# Side-chain requirements for a minibinder against an orchid TF-B3 domain

The binder covers a surface of an Orchidaceae TF-B3 domain-containing protein that comprises an exposed strand edge, a hydrophobic face beside it and the surrounding loops. An 87-residue minibinder, it lays two helices against the face, pairs a short strand with the edge and continues across the target as a long loop. All structures and effects on binding described here are computed, and none has been measured.

Target sequence: MAKASTKRRNRVSTFFKVMLPGFFNELALPPKFTRNLKGKAYTMATIRDPLGRIWNVEIGGRGETLYFGGEGWMNFVKSLDIGLGFFLLFIHKGKSNFHVKVFDLTACEKEYADEEWYGS

Starting binder: EDEEEEEIEEIEKKFRKVFKKFNKDLLRNLKKFKKASKKERKRIQEEMKRHFERMTEELEEVLSGDPDVEVYFGDFDFNPDDVGEEE

This is the structural model for those sequences.
Amino acid sequence: MAKASTKRRNRVSTFFKVMLPGFFNELALPPKFTRNLKGKAYTMATIRDPLGRIWNVEIGGRGETLYFGGEGWMNFVKSLDIGLGFFLLFIHKGKSNFHVKVFDLTACEKEYADEEWYGS
Amino acid sequence: EDEEEEEIEEIEKKFRKVFKKFNKDLLRNLKKFKKASKKERKRIQEEMKRHFERMTEELEEVLSGDPDVEVYFGDFDFNPDDVGEEE
Repeated sequence: MAKASTKRRNRVSTFFKVMLPGFFNELALPPKFTRNLKGKAYTMATIRDPLGRIWNVEIGGRGETLYFGGEGWMNFVKSLDIGLGFFLLFIHKGKSNFHVKVFDLTACEKEYADEEWYGS
Repeated sequence: EDEEEEEIEEIEKKFRKVFKKFNKDLLRNLKKFKKASKKERKRIQEEMKRHFERMTEELEEVLSGDPDVEVYFGDFDFNPDDVGEEE
């Protein structure tokens, strides 16, 4: 029997969303992705933004579709100055925890100012 | 470290081209949607959906074969009632 290094690698689940009209109030999660969540009845999610801040957002459902929403979602969108046509990449960290990357209309990752305190 | 940065930049260039094309078409079609009749709005919405599906196909090709990352793309979640509330 081969005893080579057989460590399983956890694959990272991610999803992309474009900010279409209505994104400020709620954002639908891809149905194929939400199968990763269906064994648990989550009503809240955490989103870590590019500055490392944690946002608590609601998970609501209509039929089989889940949505990010609530005041936490709207505050997250507002605070990060997320606009129509931006792309967001959500990186699933397990349970209902996510990290997010924000890409603006140039399709570059949007920069947020805190890193410049010491580098300039 | 420099090799990783170069690979990331190449991937970003491919994403950027795909994303920019979609956003250009999206913004143009949203302008037409605001001024269109009900019949034309349905046609424009179907066109935006087709552009969205083409975008996701192109992105899936760019991302295919990465054993460490699964990437999901949602459906075209366009709500026509939300058009015109954006300023």

Each mutant is made from, and compared with, the working design, meaning the best design so far. Residues belong to the binder unless identified as the target's.

## The paired strand and the rim

The mutant L30I+E70D alters Leu30, which rests on target Pro21 and Leu84 from the first helix, and Glu70, a strand residue hydrogen-bonded to target Ser13. If these swaps are made, binding is likely to be comparable, and the starting sequence remains the working design. Ile30 keeps the same partners. Asp70 preserves the backbone pairing with target Val12 and Thr14 and trades the serine bond for a salt bridge to target Arg11, perhaps an even exchange.

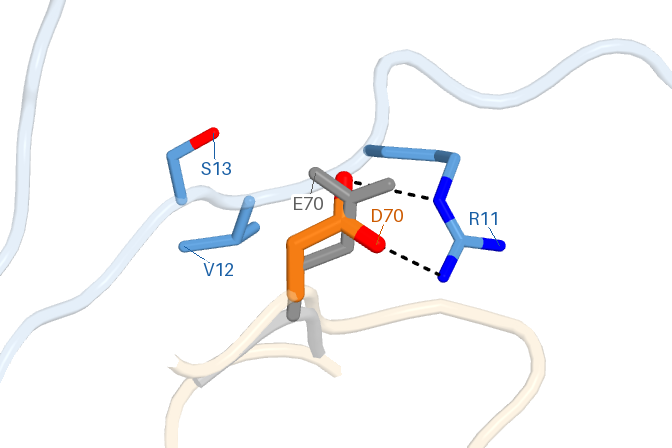
The E70D swap, with the old side chain in gray, the new one in orange and target Arg11, Val12 and Ser13 in blue. Dashes in these pictures mark polar contacts in a single prediction; some don't hold up in repeat predictions, and the text doesn't count them.

In the first helix, R16H+K20Q replaces residues lying against target Ala107 and Thr106, respectively. Predicted recognition in this variant equals that of the working design. His16 touches target Ala107 and Cys108 and bonds to the former's backbone, while Gln20 only brushes this loop. Neither positive charge seems essential.

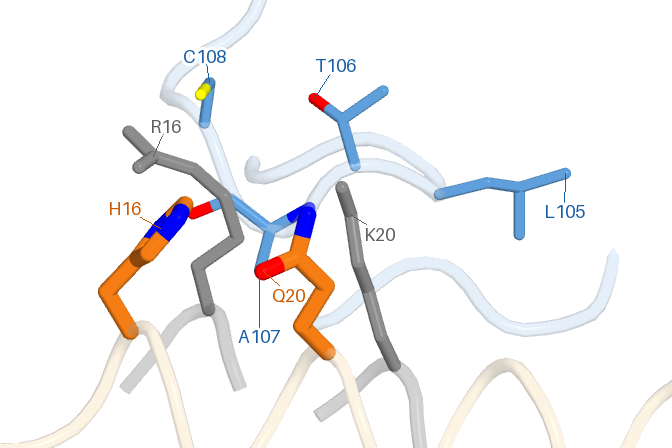
R16H+K20Q beside target Leu105, Thr106, Ala107 and Cys108.

Y72N+D82A removes a strand tyrosine that meets target Phe15, Lys32 and Phe33, and a loop aspartate that meets target Pro21 and Gly22. With both swaps, the binder likely ranks alongside the working design. Asn72 loses the lysine contact but keeps the backbone pairing and adds a bond to the backbone of target Thr14, which may offset the missing ring. Ala82 still touches target Pro21.

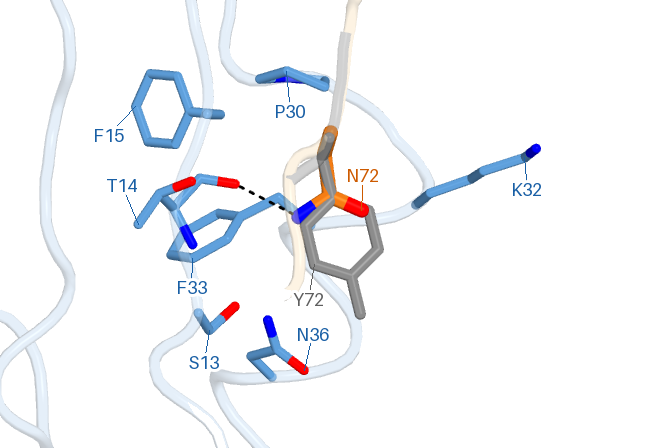
Y72N with target Thr14, Phe15, Lys32 and Phe33.

Near the C terminus, E86V replaces a glutamate that grazes target Pro21, Gly22 and Phe23. If it is made, binding is expected to stay much the same. Val86 hardly reaches target Pro21, so the added hydrophobic surface probably goes unused.

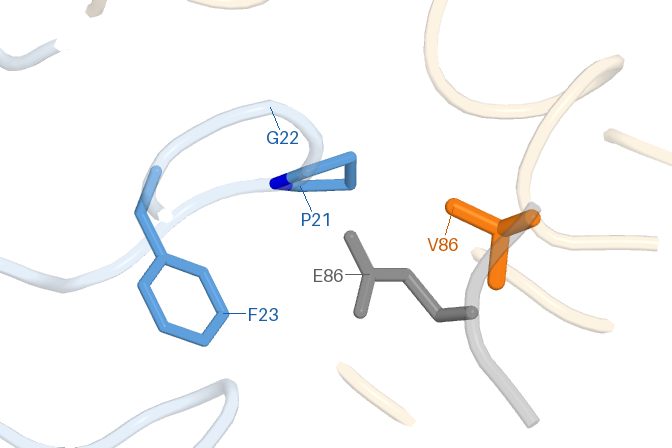
E86V near target Pro21, Gly22 and Phe23.

D68Q+D82V changes two loop residues: Asp68, whose backbone pairs with target Val12, and Asp82, beside target Pro21 and Gly22. In this variant, modelled recognition matches the working design. Gln68 keeps the backbone bond, which needs no particular side chain, and Val82 retains target Pro21.

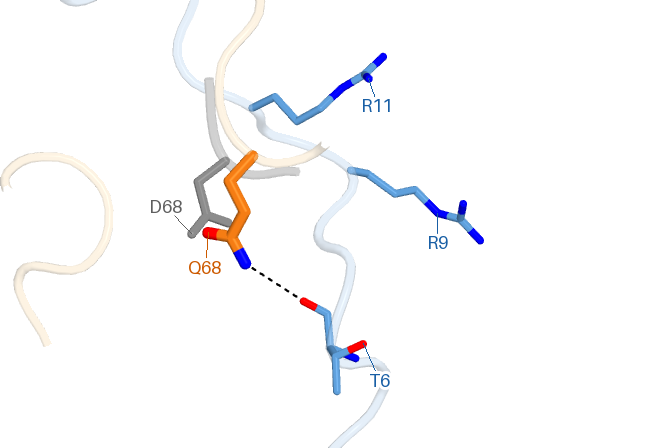
D68Q with target Thr6, Arg9 and Arg11.

## The hydrophobic face and its margins

F22N puts a small amide in the first helix where Phe22 sits on target Val18. With this swap, the binder likely ranks below the working design. Asn22 makes no lasting contact, and the contacts of Leu26 with target Leu20 and of Lys20 with target Thr106 disappear. A short polar group presumably covers this nonpolar patch poorly.

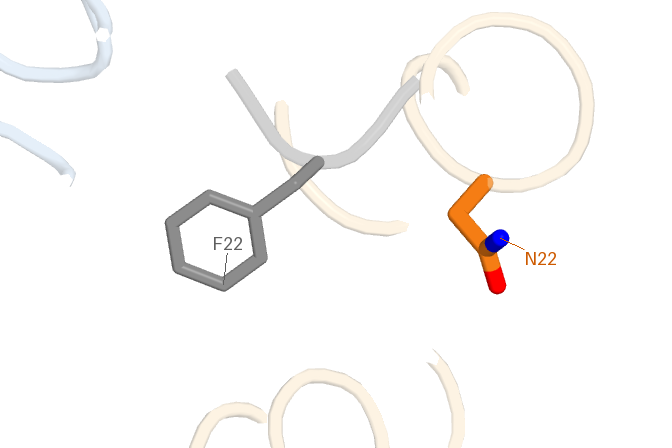
F22N, with the old binder laid onto the new pose.

Just before the strand, P67D replaces a proline in marginal contact with target Arg11. If this swap is made, binding is likely to be comparable. Asp67 is equally marginal and forms no salt bridge, despite the complementary charge.

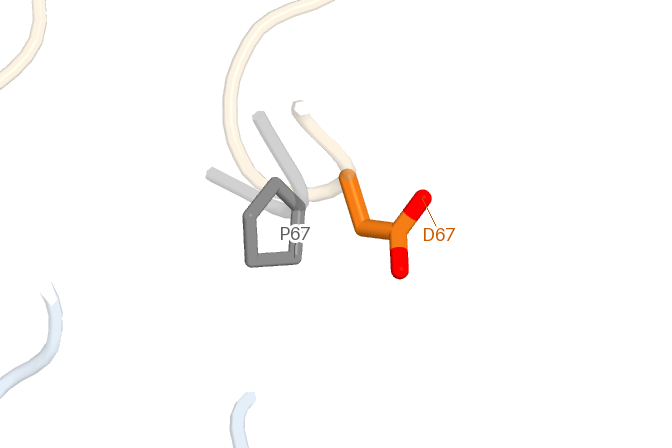
Close-up of P67D.

E86D shortens the glutamate that skims target Pro21, Gly22 and Phe23. Computed recognition in this variant is level with the working design. Asp86 has no stable partner on the target, again suggesting that the position contributes little.

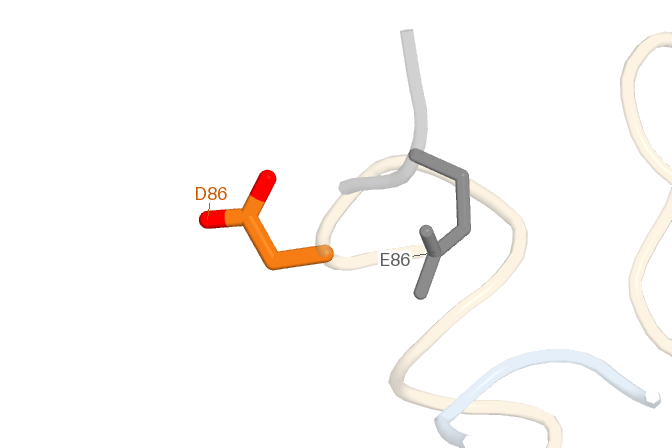
E86D, with the old binder superposed on the new pose.

L27I alters a first-helix leucine that just reaches target Leu84. With it, the binder likely ranks beside the working design. Ile27 approaches target Leu84 and Leu105 without settling against either, so the isomer probably buries little extra surface.

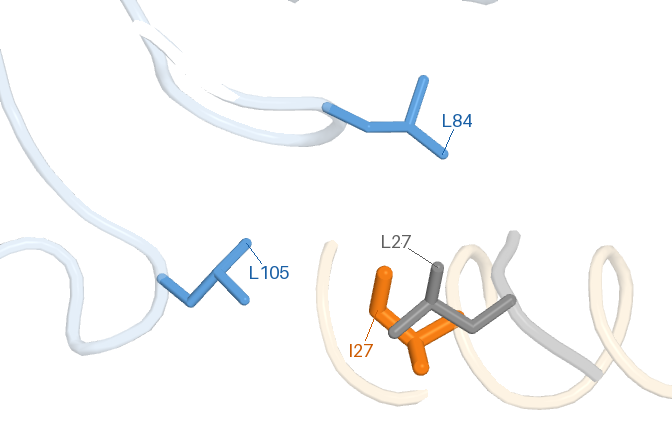
L27I beside target Leu84 and Leu105.

F22M+L63A replaces the ring on target Val18 and trims a second-helix leucine that brushes target Phe16. If both swaps are made, predicted binding is about the same. Met22 touches target Val18 only lightly, and Ala63 has no persistent contact. Set against the asparagine result, this suggests that position 22 needs hydrophobic bulk more than aromaticity.

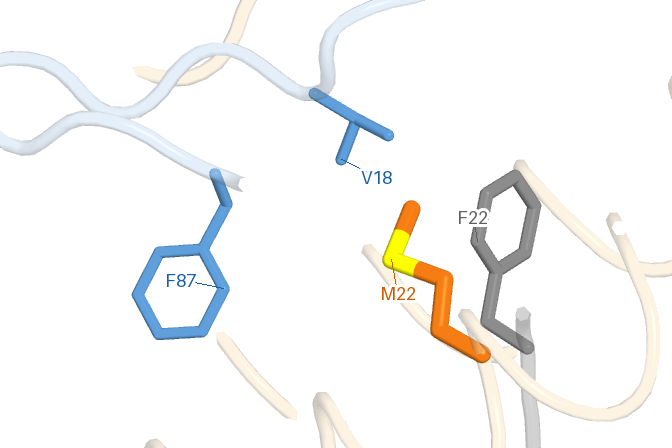
F22M with target Val18 and Phe87.

Y72F removes the hydroxyl from the ring lying against target Phe15, Lys32 and Phe33. In this variant, recognition is predicted to equal that of the working design. Phe72 preserves the packing and the strand pairing, so the hydroxyl appears dispensable.

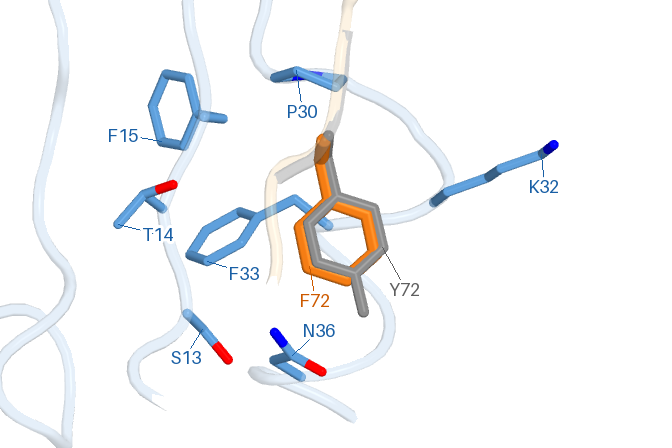
Y72F among target Phe15, Lys32, Phe33 and Asn36.

## The loop beyond the strand

F78Y adds a hydroxyl to Phe78, which rests on target Pro21. With this swap, the binder likely ranks below the working design. Tyr78 keeps that contact, but Arg16, Lys20 and Leu26 lose theirs with target Ala107, Thr106 and Leu20, respectively. A polar group may fit poorly here and disturb the seating of the first helix.

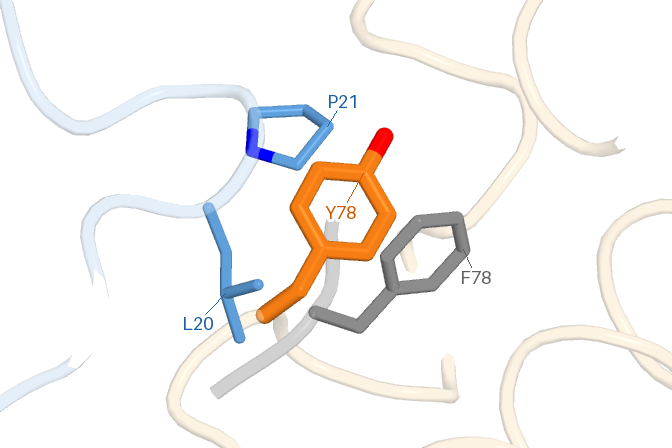
F78Y beside target Leu20 and Pro21.

F78V exchanges the same ring on target Pro21 for a small branched side chain. If it is made, binding is likely to be poorer. Val78 still meets the proline, but Leu26 parts from target Leu20 and Asp77 loses its salt bridge to target Lys17. Together, these mutants suggest that position 78 needs both size and nonpolar character.

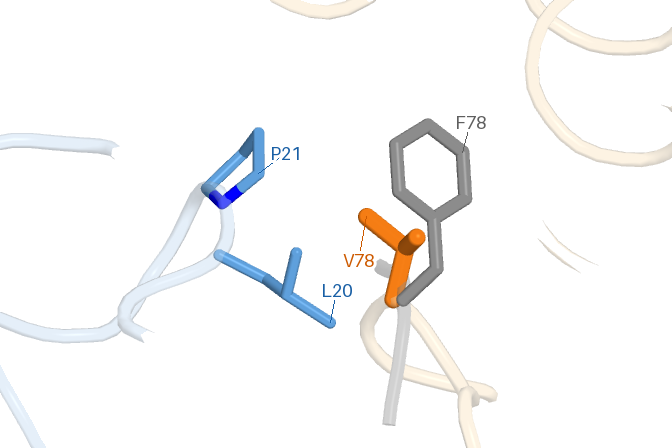
F78V beside target Leu20 and Pro21.

D75P replaces a loop aspartate that only skirts target Lys17 and Pro31. In this variant, predicted recognition is improved, and the mutant becomes the working design. Pro75 lies against target Ala28 and bonds through its backbone to target Lys17. Farther away, Phe22 gains target Leu20 and Phe87, and Tyr72 bonds to target Asn36. Proline restricts backbone rotation and may hold the loop in a shape that suits the target.

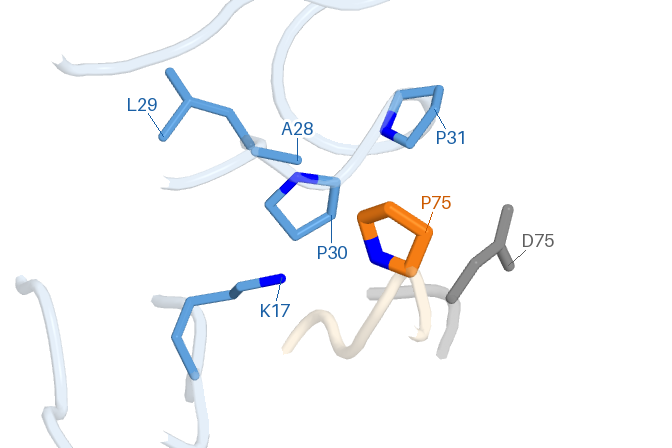
D75P with target Lys17, Ala28 and Pro31.

P75G removes the proline ring from its place against target Ala28. With this swap, the binder likely ranks far below the working design. Gly75 scarcely contacts target Lys17, Phe22 loses its added partners, and Asn23 no longer bonds to the backbone of target Gly85. Salt bridges appear near the binder's N terminus but evidently do not compensate. Since glycine is the most flexible residue, the result supports a role for loop rigidity.

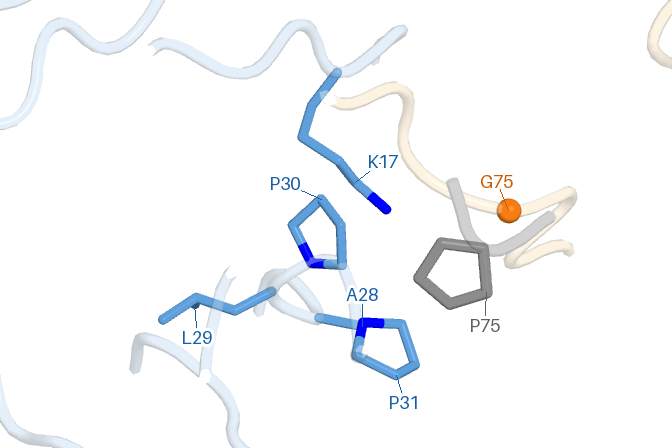
P75G with target Lys17, Ala28 and Pro31.

L26W+G74W enlarges Leu26, on target Leu20 in the hydrophobic face, and Gly74, whose backbone bonds to target Lys17. If both swaps are made, binding is likely to be much poorer. Trp26 spreads over target Val18, Leu20, Gly85 and Phe87, and Trp74 over target Lys17, Pro30 and Pro31. However, the binder shifts, and Phe22 leaves its hydrophobic patch. The added bulk probably disrupts the existing fit, although neither tryptophan can be blamed individually.

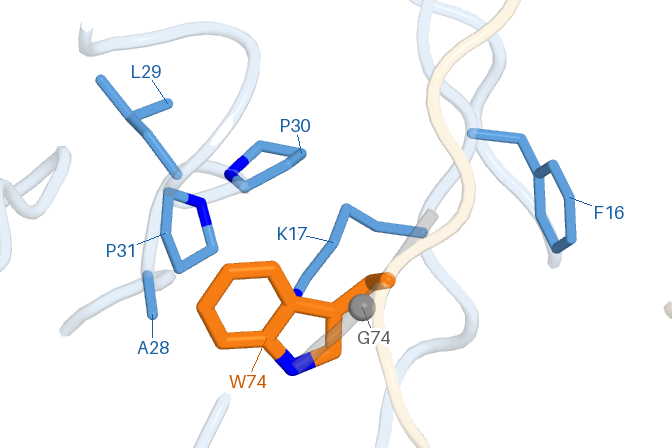
G74W with target Lys17, Pro30 and Pro31.

P75S+F78W changes the loop residues resting on target Ala28 and Pro21, respectively. Modelled recognition in this variant is far poorer than in the working design. Trp78 reaches target Leu20 as well as the proline, but Ser75 merely grazes target Lys17, and Phe22 again loses its packing. A looser loop, an oversized ring or both could be responsible.

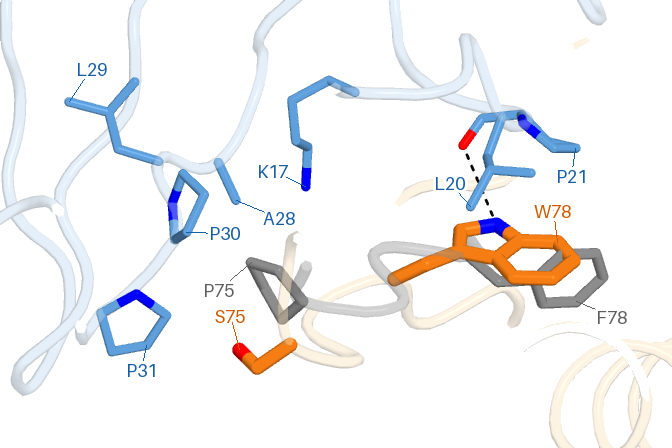
P75S+F78W with target Lys17, Leu20, Pro21 and Ala28.

## The strand entry and the first helix

V69E places a charge at the start of the strand, where Val69 lightly touches target Val12 and Thr14. With it, the binder likely ranks below the working design. Glu69 finds no steady partner, the binder moves on the target, and Phe22 loses target Val18, Leu20 and Phe87. Valine favors strand conformations and may support the interface indirectly.

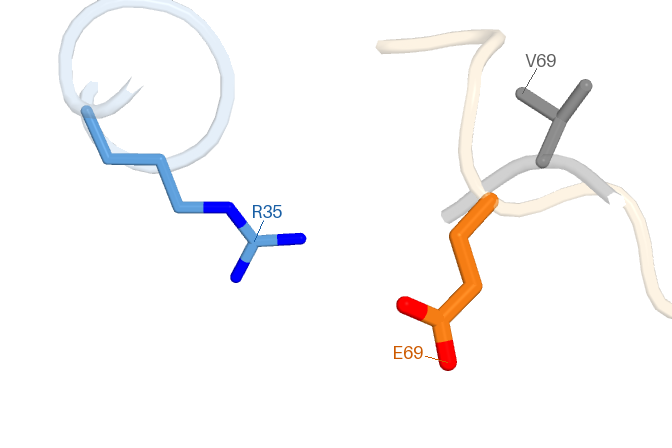
V69E with target Arg35, the old binder laid onto the new pose.

R16Q+L27F alters the first helix at Arg16, which lies on target Ala107, and Leu27, at the fringe of target Leu84. If these swaps are made, binding is likely to be better, and both are carried forward. Gln16 keeps the alanine contact, while Phe27 settles against target Leu84 and Leu105. The ring plausibly spans a gap that leucine and isoleucine leave open, but neither swap is tested alone, so the gain belongs to the pair.

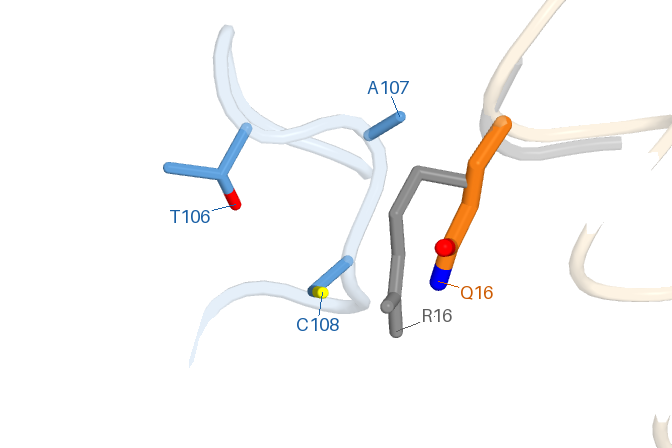
R16Q beside target Thr106, Ala107 and Cys108.

## The interface as a whole

The best design overall carries R16Q+L27F+D75P. It is predicted to bind far better than the starting design, and its interface is modelled with confidence.

Final binder: EDEEEEEIEEIEKKFQKVFKKFNKDLFRNLKKFKKASKKERKRIQEEMKRHFERMTEELEEVLSGDPDVEVYFGPFDFNPDDVGEEE

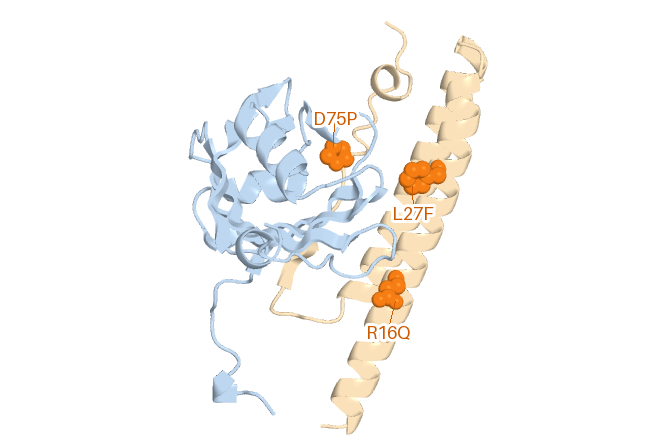
The final complex, with the target in pale blue, the binder in pale orange and side chains that differ from the start as orange spheres.

The predictions favor a binder that covers target Phe16, Val18, Leu20 and Phe87 with sizeable nonpolar side chains, here Phe15, Phe19, Phe22 and Leu26, supported by Phe52, Met55 and Leu63 of the second helix. Asn23 supplies a hydrogen bond to the backbone of target Gly85. Phe27, favored together with Gln16, extends the cover to target Leu84 and Leu105.

Along the strand edge, positions 68, 70 and 72 pair with target Val12, Thr14 and Phe16 through the backbone and tolerate the side chains tried, whereas position 69 prefers valine to glutamate. In the loop, the predictions favor a rigid proline at 75 and phenylalanine at 78 against target Pro21, with Asp77 bridging to target Lys17. The swaps at 67, 82 and 86 appear to matter little.

The changes to avoid, by the same predictions, are a small polar residue at 22, a flexible one at 75, a smaller or hydroxylated side chain at 78, and the combinations L26W+G74W and P75S+F78W. Every disfavored mutant loses some packing between the first helix and the hydrophobic face, so new contacts seem worthwhile only when that packing is preserved.